# Designing a nanobody against a Sphingomonas PRC-barrel protein

The surface this nanobody covers on its target, a PRC-barrel domain-containing protein from Sphingomonas, is a patch of strands and loops. One short loop presents an aspartate and a methionine, flanked by arginines and isoleucines, and the patch also includes lysines.

Target sequence: MSFRTVMLLAAAATLSPSLGQAQETTSPTPAAVPKKGFALKDRDGKKIGTVDMVSASGVVTFIRDMRIYRVPLATVSTNGRTSTTSLSWAEIRN

Starting nanobody: QVQLVESGGGLVQAGGSLRLSCAASGYPFSLLSLGWYRQAPGKERELVAGIPASGDRTYYADSVKGRFTISRDNAKNTVYLQMNSLKPEDTAVYYCAAEKDSDGDKTYWGQGTQVTVSS

Computed backbone of the complex, before any changes:
């Protein structure tokens, strides 16, 4: 017992101090970004096209009906291979 | 399924012109959105010109506006790309592409045709 005790607790590593130090779970979540080929959905959950590129100036382009449309990157969230804009298709097509 | 056959590529001097053609079969032509992509060495494939099935406005990449014209002839099941005032930067493999659905669920591709613009 003692053997286990001593060591386990000491290991603590306490080093550990250390608890929470590199608690990545509380750190910023990596931002998922749109990529070429991802499905793009509008605010209503409808797929409206396919992501074409993300510009350095913060614009996401997508292809629909062999045309390119644009939405601000700030409106776009990404989960897996699907991106969603907070805009509706009606707002984008005009 | 949708089959696309391109023709019209070749070697041309800068300032010259070429007309690409793409015959489509295997699906009602008037229901296809049609486009031309190109891929230059070391670059990703990019949409150059598009003509929607809906009859909405054609699309052109900024690099080709005023020089390239996409058109379709529904009687011949054919889409064209007229390329004028060609520049060495236009050198690429050009692909005809078609989509049945407006959301781009699946893209059908031709075999590609090489366009080479010499200076």
């Amino acid at each position: 017992m003692s053997f286990r005790t001593v060591m386990l607790l000491a290991a603590a590593a306490t080093l550990s101090p250390s608890l929470g130090q590199a608690q990545e779970t509380t750190s910023p979540t990596p931002a998922a970004v749109p990529k070429k080929g991802f499905a793009l959905k509008d605010r209503d959950g409808k797929k409206i096209g396919t992501v074409d590129m993300v510009s350095a100036s913060g614009v996401v382009t997508f292809i629909r009906d062999m045309r390119i449309y644009r939405v601000p990157l700030a409106t776009v969230s990404t989960n897996g291979r699907t991106s969603t804009t907070s805009l509706s298709w009606a707002e984008i097509r005009n | 399924q949708v089959q696309l056959v391109e023709s019209g590529g070749g070697l041309v001097q800068a300032g010259g012109s070429l007309r690409l053609s793409c015959a489509a079969s295997g699906y009602p032509f008037s229901l296809l959105s049609l486009g031309w992509y190109r891929q230059a060495p070391g670059k990703e494939r990019e949409l150059v010109a598009g003509i929607p099935a809906s009859g909405d406005r054609t699309y052109y990449a900024d690099s080709v506006k005023g020089r390239f014209t996409i058109s379709r002839d529904n009687a011949k099941n054919t889409v064209y790309l007229q390329m004028n005032s060609l520049k060495p930067e236009d050198t690429a493999v050009y692909y005809c592409a078609a989509e049945k659905d407006s959301d781009g669920d699946k893209t059908y591709w031709g075999q590609g045709t090489q366009v080479t613009v010499s200076s």

All structures and outcomes here come from computational prediction of the interface, and none is measured. Numbering runs sequentially along each chain, without an antibody scheme. Each trial alters the reference, the best design so far, and is compared with it. CDR1, CDR2 and CDR3 are the binder's variable loops.

Trial 1. What does E99F, an aromatic ring in place of an acid in CDR3, do? Prediction: It greatly weakens binding. Binder Glu99 rests against target Met66, so phenylalanine might seem a natural partner, but no reliable complex emerges. The ring may be too bulky, or the polar group may matter.

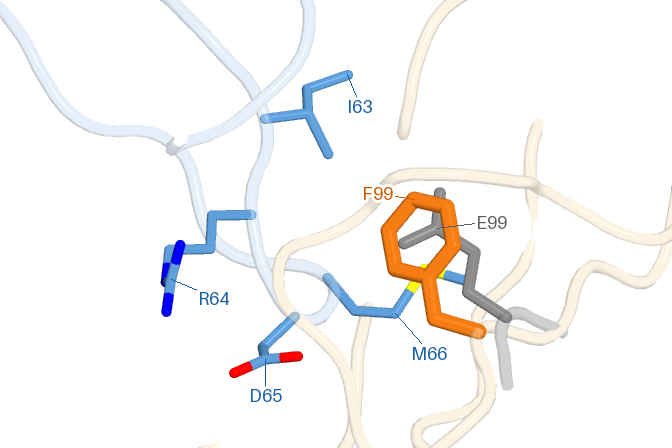
E99F near target Ile63, Arg64, Asp65 and Met66, with the old side chain gray, the new one orange and target residues blue. The close-ups each come from a single predicted structure, whose polar contacts are dashed; the description keeps to bonds found in a majority of the models.

Trial 2. How does G35I+G50I+Y59H, spanning CDR1 and CDR2, fare? Prediction: It scores far below the reference, with its placement uncertain. Both binder glycines originally graze target Met66, while Tyr59 lies against target Arg67 and Ile68. Branched isoleucines could crowd the methionine, though no substitution is isolated here.

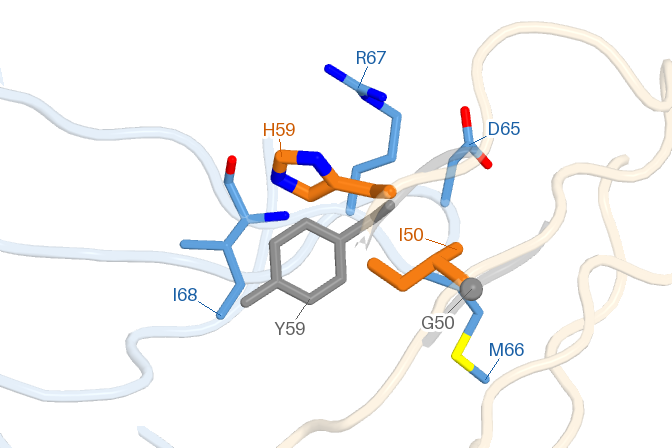
Y59H and G50I, overlaid on the reference pose, near target Asp65 through Ile68.

Trial 3. What about aromatic rings at those glycines and a leucine in CDR3, G35F+G50Y+D103L? Prediction: This is a much poorer binder, with no dependable docking. Binder Asp103 has no consistent target contact to lose, so suspicion falls on the added bulk beside target Met66.

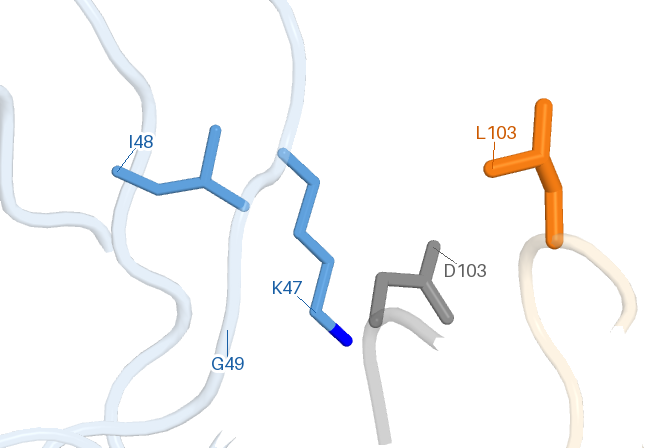
D103L, overlaid on the reference pose, near target Lys47, Ile48 and Gly49.

Trial 4. What happens when G35Y+Y59D+D105Y alters all three CDRs? Prediction: The complex is strongly destabilized and its geometry unresolved. The binder gives up the Tyr59 ring and the Asp105 that forms a salt bridge with target Lys47, while adding bulk near target Met66. Any of these could be responsible.

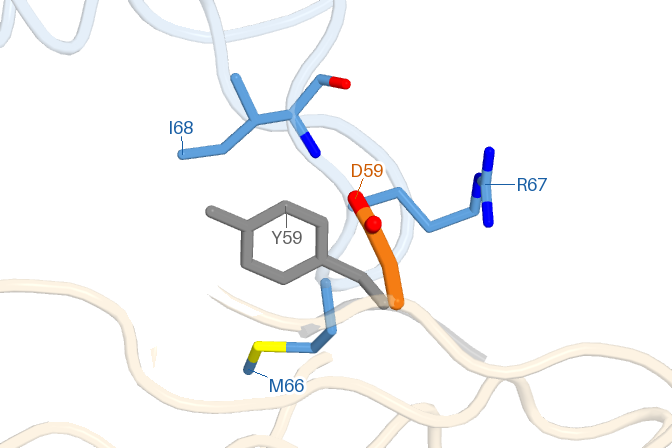
Y59D, overlaid on the reference pose, near target Met66, Arg67 and Ile68.

Trial 5. Where does P52E+R57K+E99I, in CDR2 and CDR3, land? Prediction: Far below the reference. Binder Pro52 leans on target Arg67, with which binder Arg57 shares a backbone hydrogen bond. Glutamate could in principle pair with that arginine, and isoleucine with target Met66, yet no convincing arrangement appears.

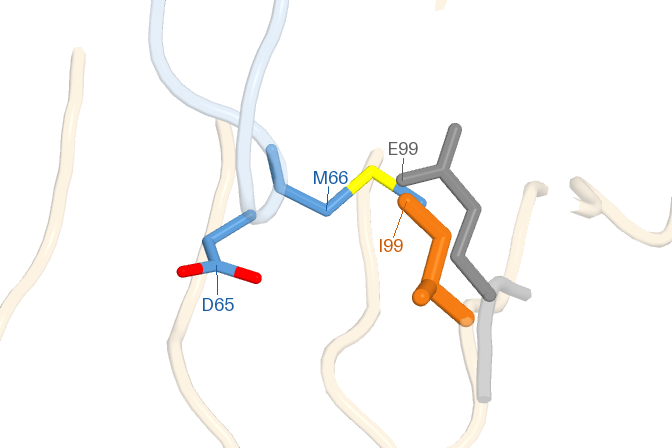
E99I beside target Asp65 and Met66.

Trial 6. And with leucine at position 99, as P52E+R57K+E99L? Prediction: Binding again weakens sharply, and the binder cannot be placed reliably. Moving the side chain's branch point does not rescue the combination, suggesting that isoleucine's shape is not the sole problem.

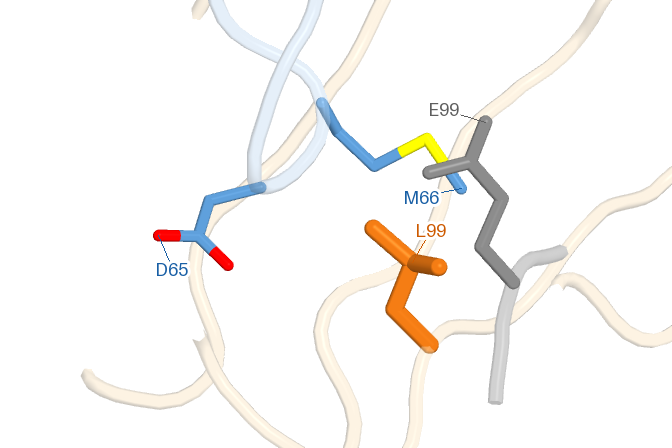
E99L beside target Asp65 and Met66.

Trial 7. How do polar side chains in CDR1 and CDR2, G35N+G50E+P52K, perform? Prediction: They make a far poorer binder with no settled position. Both glycines near target Met66 acquire side chains, and lysine brings positive charge toward target Arg67. Crowding and repulsion are both plausible.

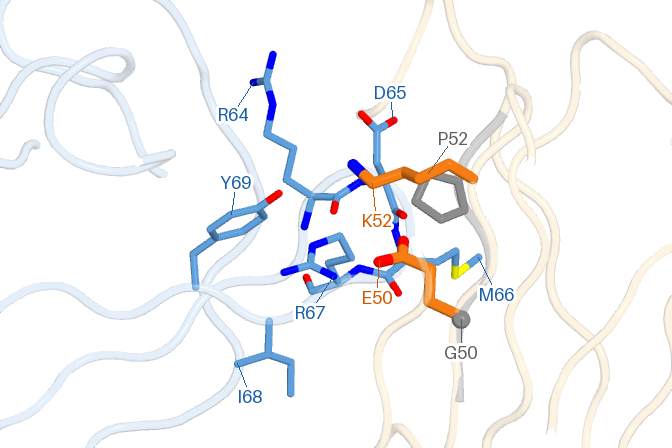
P52K and G50E, overlaid on the reference pose, near target Arg64 through Tyr69.

Trial 8. What comes of stiffening CDR3 with G104P? Prediction: Binding is essentially unchanged. Binder Gly104 only brushes target Lys47, whereas proline settles against target Ile48 and Arg64, and binder Glu99 also reaches Arg64. The extra contacts bring no net gain, and the reference stays.

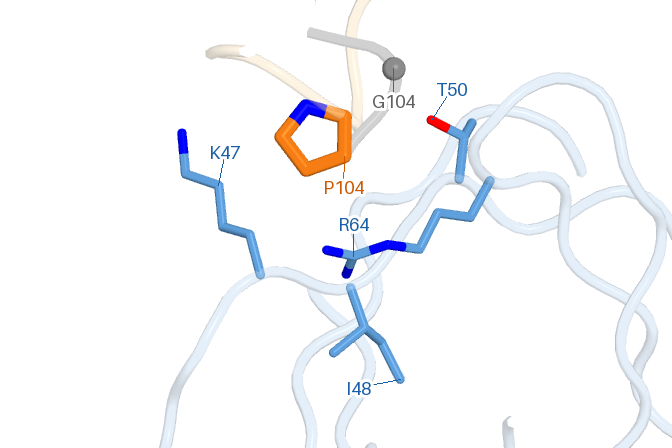
G104P among target Lys47, Ile48, Thr50 and Arg64.

Trial 9. What does A97N do at the base of CDR3? Prediction: It scores level with the reference and is not kept. Asparagine meets target Met66 more fully than alanine does. Binder Ser102 gains contacts with target Arg64 and Asp65, and binder Asp103 with target Ile48. However, binder Ser33 and Tyr37 release target Asp65 and Met66 respectively, perhaps cancelling the gains.

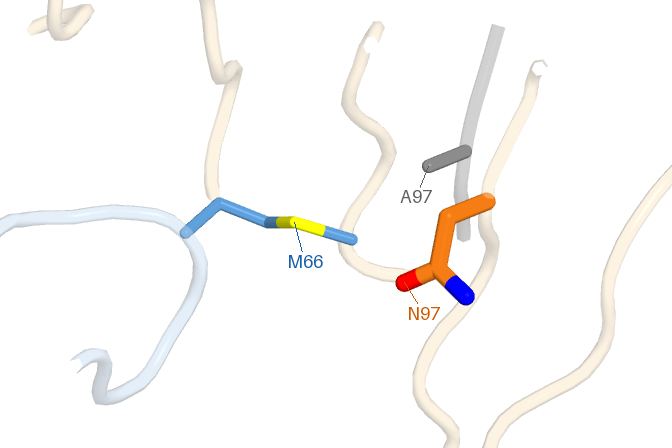
A97N beside target Met66.

Trial 10. What is the effect of R57K alone in CDR2? Prediction: There is no appreciable change, so arginine stays. Lysine preserves the positive charge and the backbone hydrogen bond to target Arg67, while binder Leu47 gains contact with target Ile68. This suggests that the other substitutions drive the losses in trials 5 and 6.

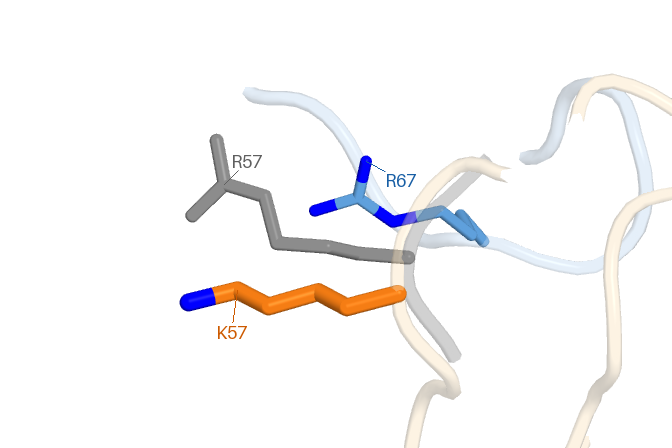
R57K beside target Arg67.

Trial 11. How does CDR2 respond to P52T? Prediction: Binding weakens. Proline sits against target Arg67, but threonine only skims it and target Asp65, and the backbone hydrogen bond from binder Arg57 disappears. Proline's rigid ring may help shape the loop.

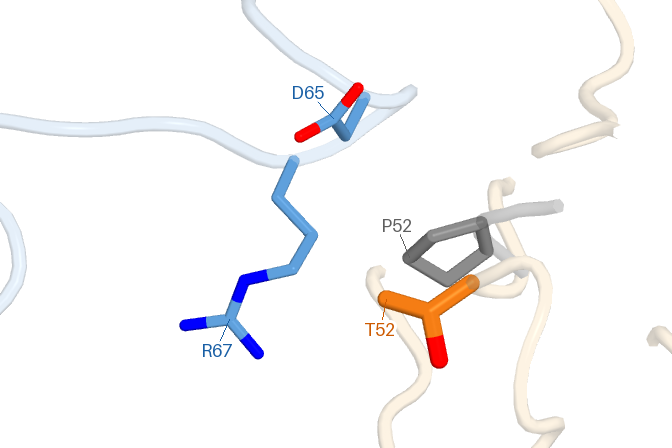
P52T near target Asp65 and Arg67.

Trial 12. What follows from trading a CDR3 acid for leucine, D101L? Prediction: The complex is stabilized, and this design becomes the reference. Binder Asp101 has no lasting target contact, and leucine makes only a glancing one with target Asp65. Removing negative charge near that aspartate may matter more than packing.

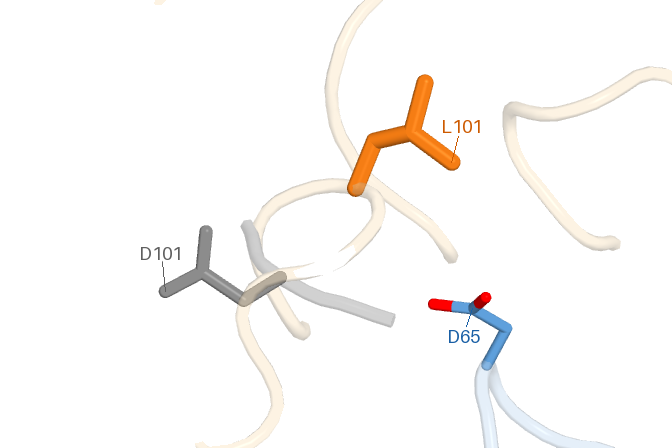
D101L beside target Asp65.

Trial 13. With Leu101 carried forward, what does S33A do in CDR1? Prediction: It scores below the reference. Alanine retains serine's contact with target Asp65 and adds target Met66, so the contacts do not explain the decline. A hydroxyl may simply suit the neighboring acid better.

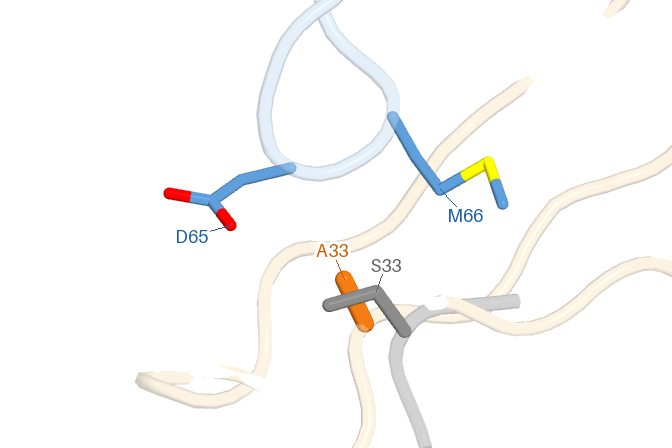
S33A near target Asp65 and Met66.

Trial 14. How does G35W fare as a lone CDR1 substitution? Prediction: It severely destabilizes the complex, leaving no trustworthy binding geometry. Even glycine lightly touches target Met66, so tryptophan probably has no room. That reading fits every earlier combination that enlarges binder position 35.

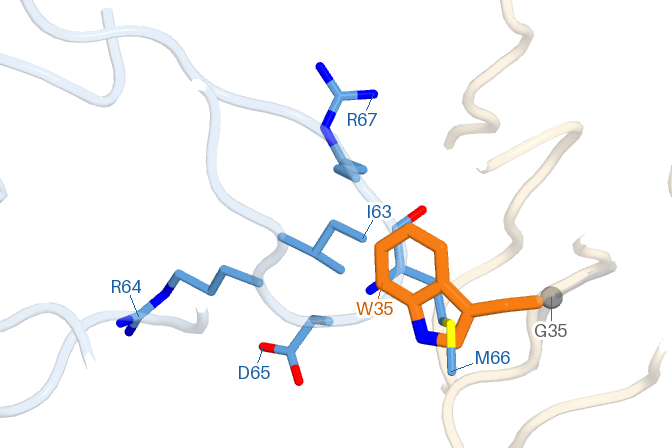
G35W, overlaid on the reference pose, near target Ile63 through Arg67.

Trial 15. What does P52T do now that the binder has Leu101? Prediction: It again gives a poorer binder. This time threonine keeps proline's contact with target Arg67, so the contacts lost in trial 11 cannot be the whole explanation. An effect on loop shape remains possible.

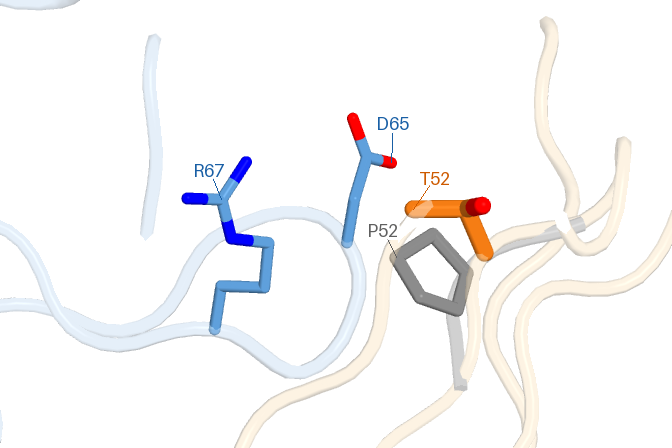
P52T beside target Asp65 and Arg67.

Trial 16. What about a ring at the base of CDR3, A97Y? Prediction: Binding weakens greatly, and the complex is poorly defined. Binder Ala97 just reaches target Met66. Since asparagine is tolerated here, the likely obstacle is tyrosine's size.

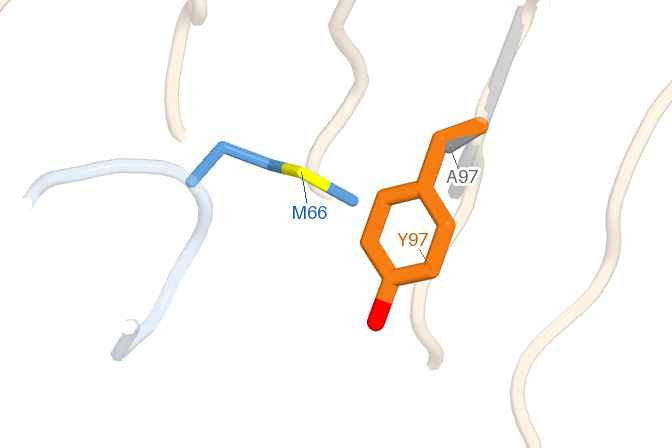
A97Y, overlaid on the reference pose, beside target Met66.

Trial 17. How does P52T+G104P+D105T, in CDR2 and CDR3, compare? Prediction: It strengthens binding, and all three substitutions enter the reference. Beforehand, binder Gly104 has a backbone hydrogen bond to target Lys47, which Asp105 only grazes. Now Pro104 lies against target Ile48, Gly49 and Arg64, Thr105 meets target Ala39, Lys47 and Gly49, and both form backbone hydrogen bonds with target Thr50. Binder Asp103 gains a salt bridge to target Lys47 and binder Glu99 reaches target Arg64, although binder Tyr37 leaves target Met66 and Thr52 scarcely touches target Arg67. Because P52T alone is unfavorable and G104P alone neutral, the gain probably involves Thr105 or the combination.

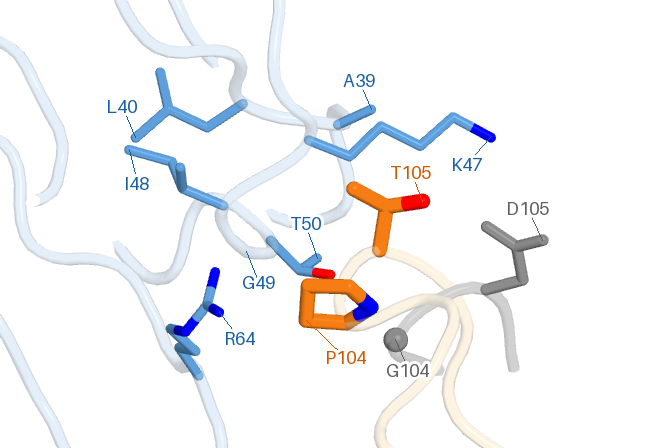
G104P and D105T near target Ala39, Lys47 through Thr50, and Arg64.

Trial 18. What results from E99M+L101D+T105D, which adds methionine and restores two CDR3 aspartates? Prediction: It scores far below the reference. Met99 spreads across target Ile63 through Met66 but lacks glutamate's hydrogen bond to the target Asp65 backbone, and Asp101 loses leucine's light touch there. Asp105 forms a salt bridge with target Lys47 but leaves target Ala39. Binder Asp103 loses its salt bridge and Pro104 its hydrogen bond. Added packing around target Met66 apparently cannot compensate, though the blame cannot be apportioned.

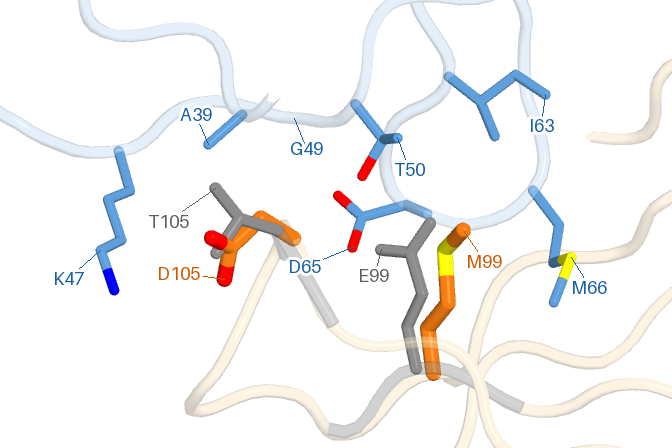
T105D and E99M near target Ala39, Lys47, Thr50, Asp65 and Met66.

The best design overall comes from trial 17 and carries P52T+D101L+G104P+D105T. It is a far better predicted binder than the starting nanobody, with a confidently modelled interface.

Final sequence: QVQLVESGGGLVQAGGSLRLSCAASGYPFSLLSLGWYRQAPGKERELVAGITASGDRTYYADSVKGRFTISRDNAKNTVYLQMNSLKPEDTAVYYCAAEKLSDPTKTYWGQGTQVTVSS

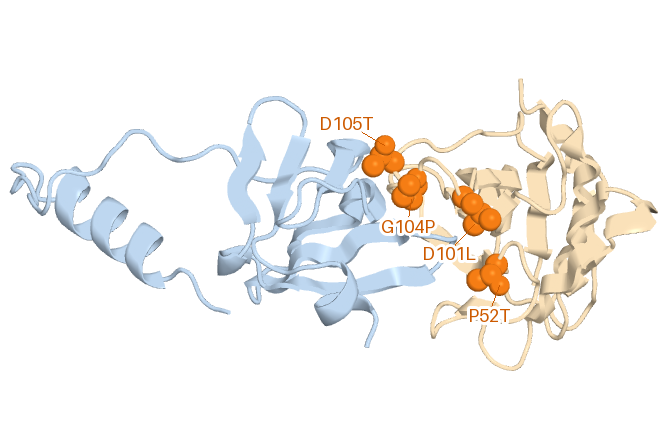
The final complex, with the target pale blue, the binder pale orange and the substituted side chains as orange spheres.

What does this target want from a binder? The predictions favor leaving room for target Met66, with glycine at binder positions 35 and 50 and a small residue at 97. Around it, the binder's aromatic Tyr37 and Tyr59 and aliphatic Leu47 together cover target Ile63 and Met66 through Ile68. Polar residues complete this patch: binder Ser33 meets target Asp65, Glu99 bonds to that aspartate's backbone despite their like charges, and Thr58 makes a backbone hydrogen bond with target Arg67. Framework Glu44 and Arg45 hold target Lys36 through a salt bridge and a backbone hydrogen bond respectively.

In CDR3, the predictions favor uncharged leucine at 101, an acid at 103 facing target Lys47, and proline with threonine at 104 and 105 along the target strand bearing Thr50. Proline is preferred at binder position 52 when tested alone, even though the final design has threonine. They disfavor bulk at 35 and 97 and hydrophobic replacements for Glu99, while the evidence against changing 50 and 59 comes only from combinations.